A phenylalanine on a hydrophobic loop is the landmark of this site on the target, a DUF302 domain-containing protein. Around it lie further loops, strands bearing basic residues, and a helix that presents a tyrosine and an arginine. All structures and binding outcomes here are computed, and none comes from an experiment.

The target sequence is: MKYKLSEKILFDSVIFDPVNKTFEILDGSIGVYRYEDIKRFAILNENARYRGKQAPFTALLPGSGLPAGIFSYPYMYVGIKVVLKDETILGIYVSKEKTMLNTDQYLHDRKIANEIGQIFQSILNDQATLKDPSC

The starting design, a three-helix minibinder of 67 residues, is: SEKALAIKIGKEILDEVKKNPNLSFQEAYSYAKKTAEKITKDKKLVFMILQAFNQFYDQYKEWKQNQ

Co-folded model of the target and the binder:
Amino acid sequence: MKYKLSEKILFDSVIFDPVNKTFEILDGSIGVYRYEDIKRFAILNENARYRGKQAPFTALLPGSGLPAGIFSYPYMYVGIKVVLKDETILGIYVSKEKTMLNTDQYLHDRKIANEIGQIFQSILNDQATLKDPSC
Amino acid sequence: SEKALAIKIGKEILDEVKKNPNLSFQEAYSYAKKTAEKITKDKKLVFMILQAFNQFYDQYKEWKQNQ
Repeated sequence: MKYKLSEKILFDSVIFDPVNKTFEILDGSIGVYRYEDIKRFAILNENARYRGKQAPFTALLPGSGLPAGIFSYPYMYVGIKVVLKDETILGIYVSKEKTMLNTDQYLHDRKIANEIGQIFQSILNDQATLKDPSC
Repeated sequence: SEKALAIKIGKEILDEVKKNPNLSFQEAYSYAKKTAEKITKDKKLVFMILQAFNQFYDQYKEWKQNQ
């Protein structure tokens, strides 16, 4: 048997497979992606008015000021932006429904996003060790 | 304007949060909410401050991770 039953790490919107070194996005940029292709990630909120109208989390690029219209619509999706080495941007929606600041749902979604982010960080840390074997 | 004030205060709160880099998101957010509520009784302004703070926090965390 090549895989153990409990080796995958399951969330509602993303599945990590540490044996095959892939992750599968189930909500957002649906697909199967390789650990080795990850350049960076971020936990972000996307204004809910953008969902379904453009690629996930593309409105929140690094180094910009605040996104336009931040104050005009109070609902958002909590999620993960993943940037691949070829600069492809992937989105993982953690929030199943649009949410507002100051709600238990928002804080719960942030907690789940932090858990997912810790796994992405561990993946990046492992890859950095392989690239710099000067240990 | 009210938007400009919310942005200014949200950034100032982030600057205080950065002084203690061991804070969790929930601790930082609780601090921001408490601080905004001490600054104003206007619930709309409190919410706008938190919107700005949340965006600055996420940008800061993304920036810090890429260091």

The binder's first helix meets target L66 and the landmark F71, its second meets target N102, Y106 and R110, and its third runs across the site to target R40. Each design modifies the template, meaning the best design so far, and substitutions always refer to binder positions.

The first design takes K to Y at position 33, Q to R at 51 and Q to H at 65, and the prediction is greatly reduced binding. In the template, K33 touches target N102, while Q51 and Q65 hydrogen-bond to the target backbone at I70 and F41. Arginine may fit poorly between target F71 and L101, but the variant cannot be placed reliably, and no substitution can be singled out.

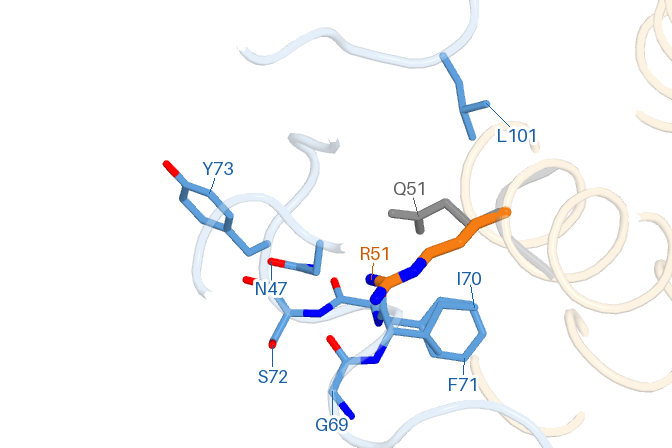
Q to R at position 51 is laid onto the earlier pose, with the old side chain gray, the new one orange and target residues, including I70, F71 and L101, blue. The close-ups each come from a single predicted structure, whose polar contacts are dashed; the text follows the consensus of the predictions, so the two can differ.

With F to L at position 25 alone, the binder is expected to associate less readily than the template. The ring of binder F25, on the second helix, lies against target Y106 and R110. Leucine's placement is uncertain, but a smaller, branched side chain probably covers these flat groups less well.

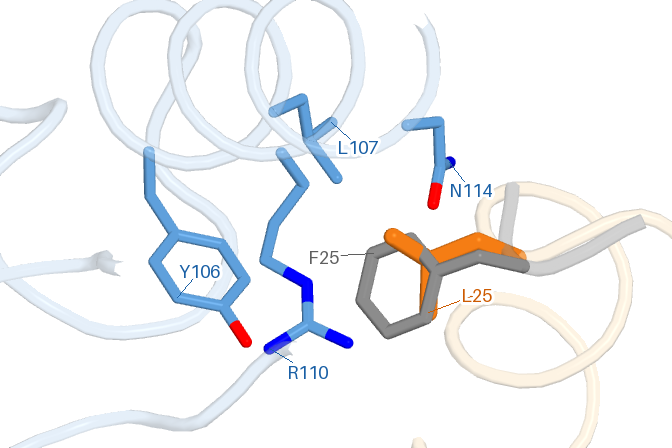
F to L at position 25 is shown with target Y106, L107 and R110.

As for I to L at position 7, F to Y at 25 and N to E at 66, modelled binding is tighter, and this becomes the template. Binder Y25 keeps the ring contacts and adds a hydrogen bond to target Y106, while binder E66 adds a salt bridge to target R40. Binder L7 meets target L66 and F71 as isoleucine does. Either new polar link could explain the gain, which comes despite some lost packing at binder Y29 and Q55.

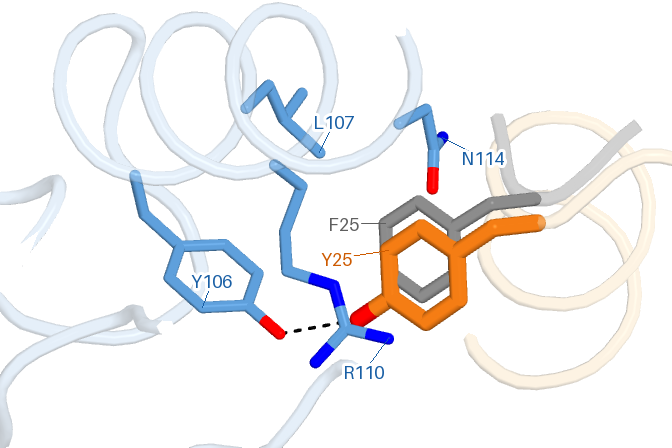
F to Y at position 25 is shown with target Y106 and R110.

Following Q to M at position 65, the target is predicted to be bound better, and the substitution is kept. Near the end of the third helix, the template's Q65 touches target F41 and hydrogen-bonds to target Q121. Methionine gives up that bond and lies against both R40 and F41 of the target, suggesting that nonpolar coverage of this strand is worth more.

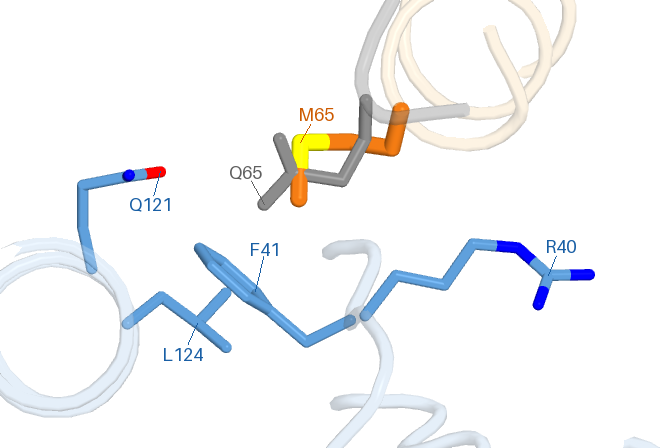
Q to M at position 65 is shown with target R40, F41 and Q121.

The next design takes L to I at position 50, Q to N at 59 and E to P at 62, and predicted binding falls sharply. The template's L50 is marginal to the interface, but its Q59 bonds to the backbone of target G65 and its E62 pairs with target K81. No dependable pose emerges. Proline removes the charge and may distort the third helix, while asparagine may be too short.

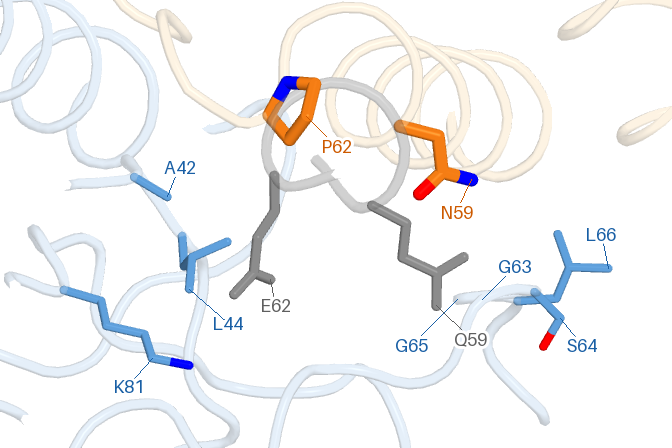
E to P at position 62 and Q to N at 59 are shown with target A42, G65 and K81.

With L to I at position 7, Y to F at 25 and Y to F at 29, the binder is computed to associate less readily. Position 7 keeps its partners. Both rings stay in contact, but binder F25 cannot hydrogen-bond to target Y106, nor binder F29 to the backbone of target N102. Either missing hydroxyl might account for the decline, although F29 gains packing against target L101 and N102.

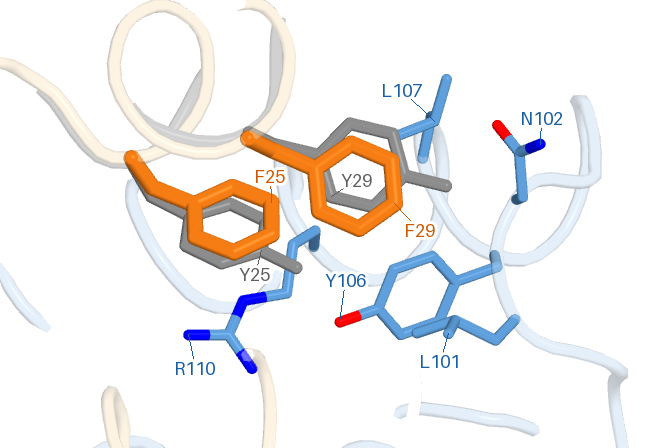
Y to F at positions 29 and 25 is shown with target L101, N102 and Y106.

For F to K at position 47, N to T at 54 and D to S at 58, modelled binding is far looser. The template's F47 nestles against target P74, M100 and L101, its N54 bonds to target Y106, and its D58 pairs with target R110. The variant has no trustworthy pose, but a charge in a nonpolar patch and a deleted salt bridge are both plausible costs.

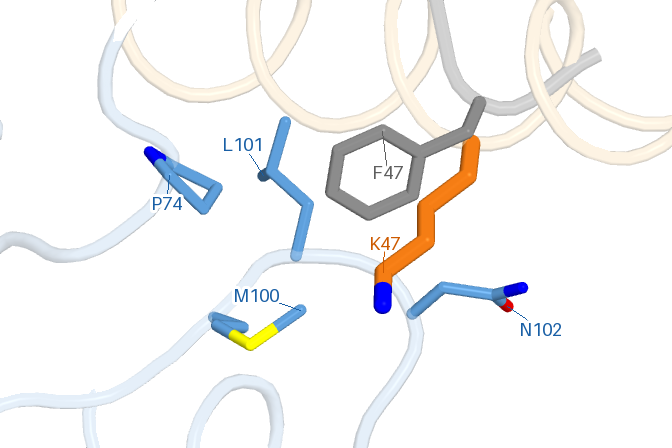
F to K at position 47 is laid onto the earlier pose beside target P74, M100 and L101.

After Q to E at position 51, M to Q at 65 and E to W at 66, the target is expected to be bound much worse, in an unresolved arrangement. Glutamate cannot donate the hydrogen bond that binder Q51 probably offers the backbone of target I70. The other substitutions remove the methionine and the acid that engage target R40, so all three may contribute.

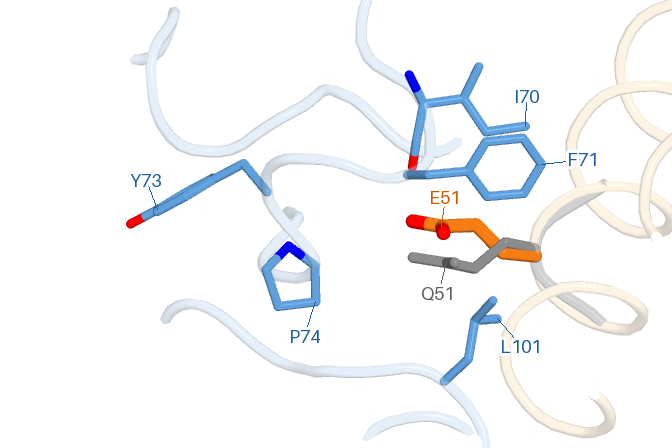
Q to E at position 51 is laid onto the earlier pose beside target I70, F71 and L101.

Another design takes L to I at position 7, Y to F at 25 and D to G at 58, and the prediction is a large loss of binding. Its pose is uncertain, but glycine has no side chain to reach target L44 or R110, and it tends to loosen helices. Binder position 25 also loses the hydroxyl that bonds to target Y106, so the cost may be shared.

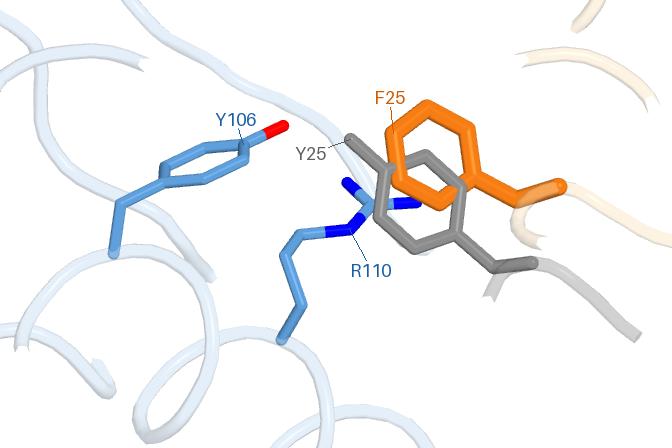
Y to F at position 25 is shown with target Y106 and R110.

With Q to N at position 26, F to Y at 47 and M to K at 65, the binder is predicted to associate far less readily. The template's Q26 has no consistent partner, which points toward the other two. Without a reliable pose, one can only infer that a hydroxyl suits the patch at target P74 and M100 poorly, or that target R40 repels lysine.

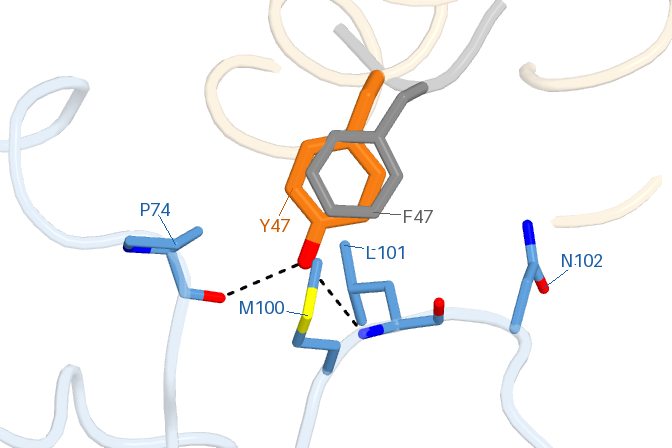
F to Y at position 47 is shown with target P74, M100 and L101.

As for D to E at position 58 alone, computed binding is much looser. Glutamate retains the contact with target L44 and the salt bridge to target R110, and even adds a bond to the backbone of target N45. The contacts do not explain the drop. Charge alone is evidently insufficient here, and side-chain length may matter.

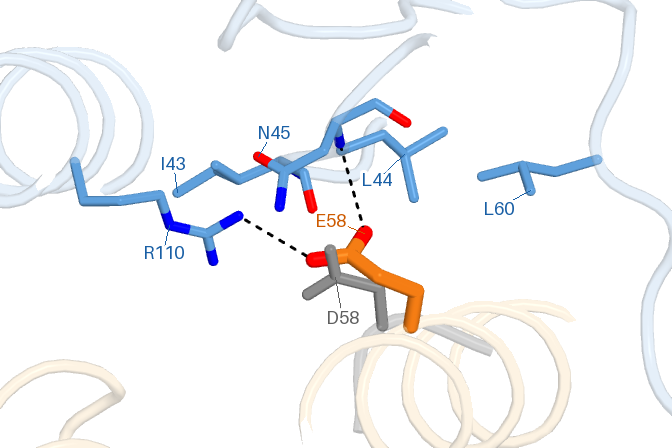
D to E at position 58 is shown with target L44, N45 and R110.

Following K to Y at position 3, A to F at 6 and Q to E at 59, the target is predicted to be bound far worse. Binder K3 and A6 both flank target F71, where two added rings could cause crowding. Glutamate may also forfeit the bond from binder Q59 to the backbone of target G65. No firm pose is available to separate these possibilities.

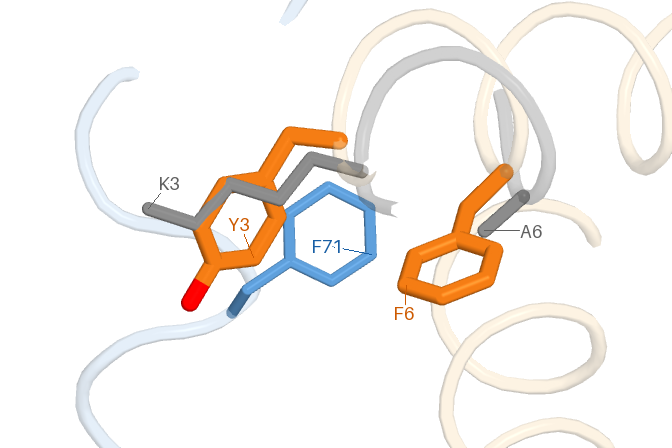
K to Y at position 3 and A to F at 6 are laid onto the earlier pose beside target F71.

Taking K to E at position 3 by itself reduces predicted binding. Either side chain rests against target F71, and the contact that disappears is elsewhere, a hydrogen bond from binder K33 to target N102. The local contacts offer no clear reason, and the template stands.

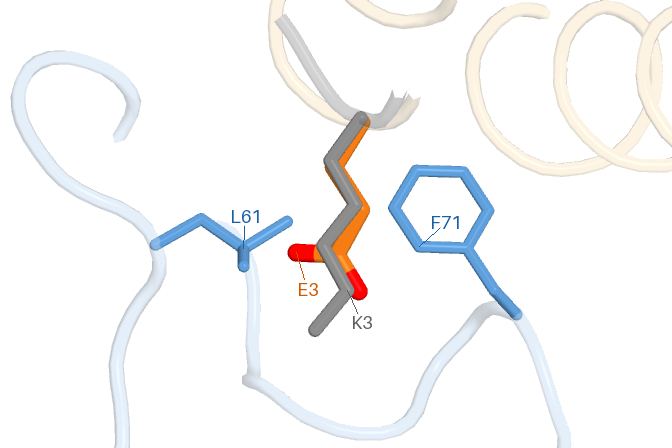
K to E at position 3 is shown near target L61 and F71, with the old binder laid onto the new pose.

With K to E at position 3, A to V at 52 and N to T at 54, the binder is expected to associate more readily, and all three carry forward. Where alanine only grazes the target loop, binder V52 sits against target L66 and F71, though binder A6 and L7 lose touch with F71. Binder T54 gives up the bond to target Y106. Since E3 alone is unfavorable, better filling by valine is a plausible cause, but it is not isolated from T54.

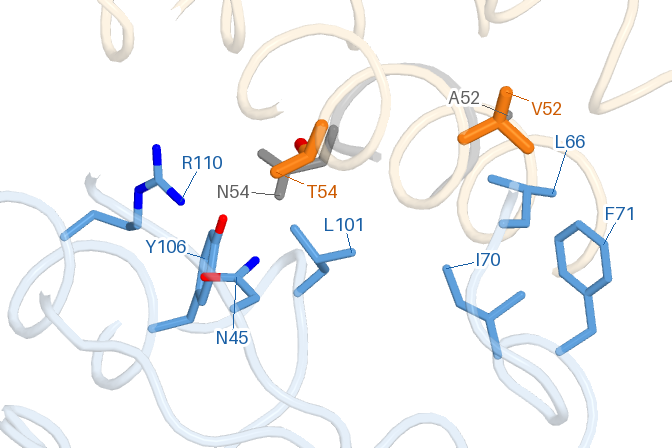
N to T at position 54 and A to V at 52 are shown with target L66, F71 and Y106.

For L to I at position 7, S to D at 24 and Y to F at 29, modelled binding is tighter, giving a new template. Binder I7 regains target F71, and binder F29 trades a backbone hydrogen bond for packing at target N102. Binder D24, in a loop, has no lasting partner. I7 and F29 also occur in the earlier, weaker design that removes both tyrosine hydroxyls, which suggests that losing Y25 is the cost there, although the backgrounds differ.

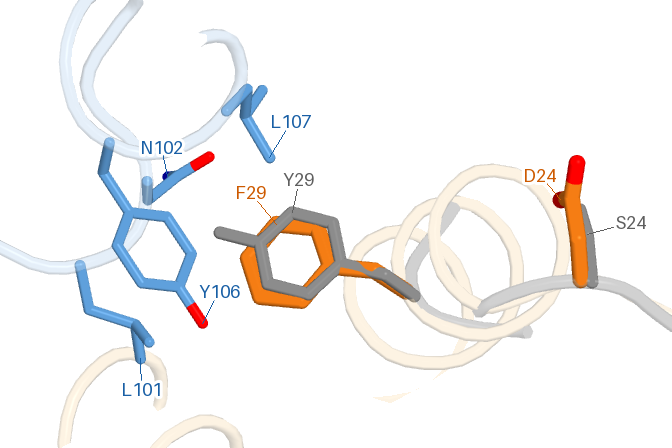
Y to F at position 29 and S to D at 24 are shown with target L101, N102 and L107.

After N to G at position 22, Q to L at 26 and F to L at 56, the target is expected to be bound better, and the template takes all three. Binder position 26 exchanges a bond to the backbone of target L107 for contact with target K111, presumably along its hydrocarbon stem. Binder L56 still meets target L66. Binder G22 stays off the target and may ease a loop turn. Their separate contributions are unknown.

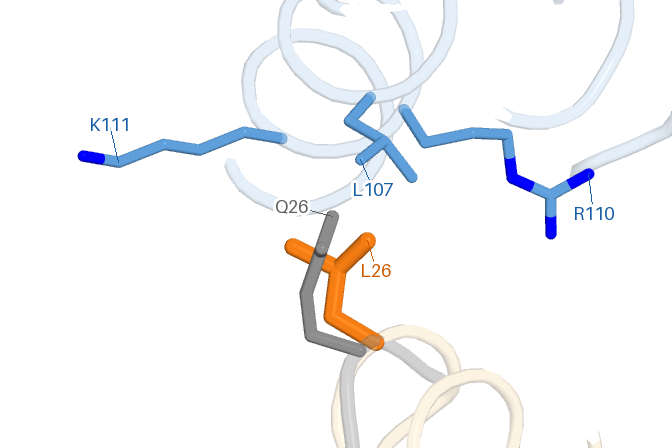
Q to L at position 26 is shown with target L107, R110 and K111.

The next design takes K to M at position 33, M to S at 48 and V to I at 52, and predicted binding drops steeply. Binder M33 still touches target N102, binder S48 still touches target F71, and binder I52 adds target I70, so the contacts leave the loss unexplained. Serine may cover F71 too thinly, or isoleucine may overfill the space beside it.

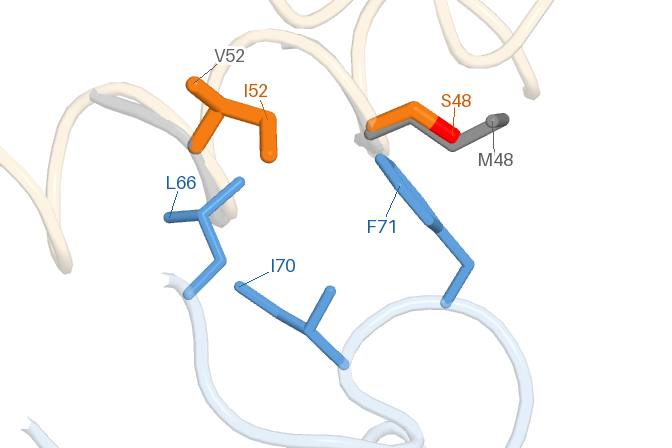
V to I at position 52 and M to S at 48 are shown with target L66, I70 and F71.

With A to R at position 6, M to Q at 65 and E to D at 66, the binder is computed to associate less readily. Binder R6 loses target F71, as do binder E3 and I7. Binder Q65 bonds to the backbone of target F41 but leaves target R40, and the shorter D66 no longer forms the salt bridge to that arginine. Looser contact at both ends of the site probably adds up.

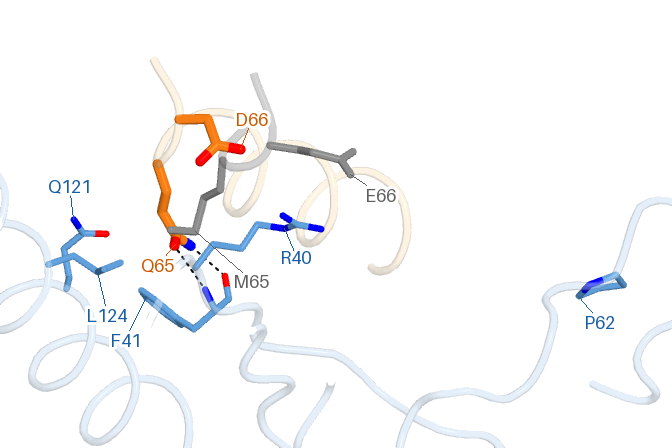
M to Q at position 65 and E to D at 66 are shown with target R40, F41 and P62.

The best design overall is the template that introduces G22, L26 and L56. It also carries E3, D24, Y25, F29, V52, T54, M65 and E66, has a confidently modelled interface, and is predicted to bind far better than the start.

Its sequence is: SEEALAIKIGKEILDEVKKNPGLDYLEAFSYAKKTAEKITKDKKLVFMILQVFTQLYDQYKEWKMEQ

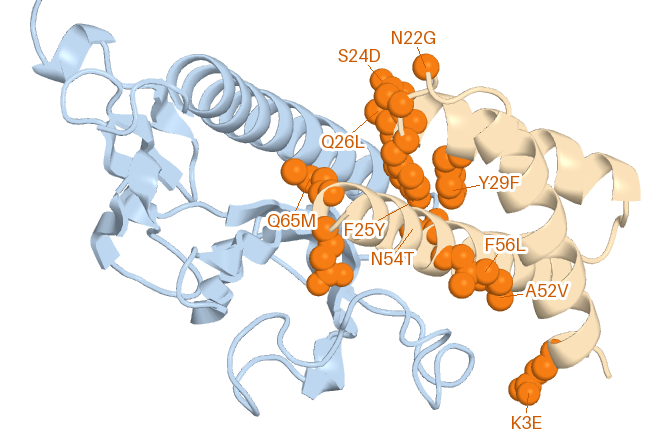
The whole final complex is shown with the target pale blue, the binder pale orange and side chains that differ from the start as orange spheres.

The predictions favor a closely fitted nonpolar surface against target L66 and F71, supplied by binder A6, I7, M48, V52 and L56, with binder F47 covering target P74, M100 and L101. Along the target helix they favor aromatic rings at binder positions 25 and 29, preferably tyrosine at 25 to bond with target Y106, and accept leucine at 26. Binder Q51 and Q59 provide amides for the target loop's backbone. Acids at binder positions 58, 62 and 66 answer target R110, K81 and R40, and methionine at 65 covers target R40 and F41.

Single substitutions argue against leucine at binder position 25, glutamate at 58 and, on its own, glutamate at 3. Less directly, combined substitutions argue against proline or glycine in the third helix, charge at 47 or 51, bulk at 6, serine at 48 and a shortened acid at 66.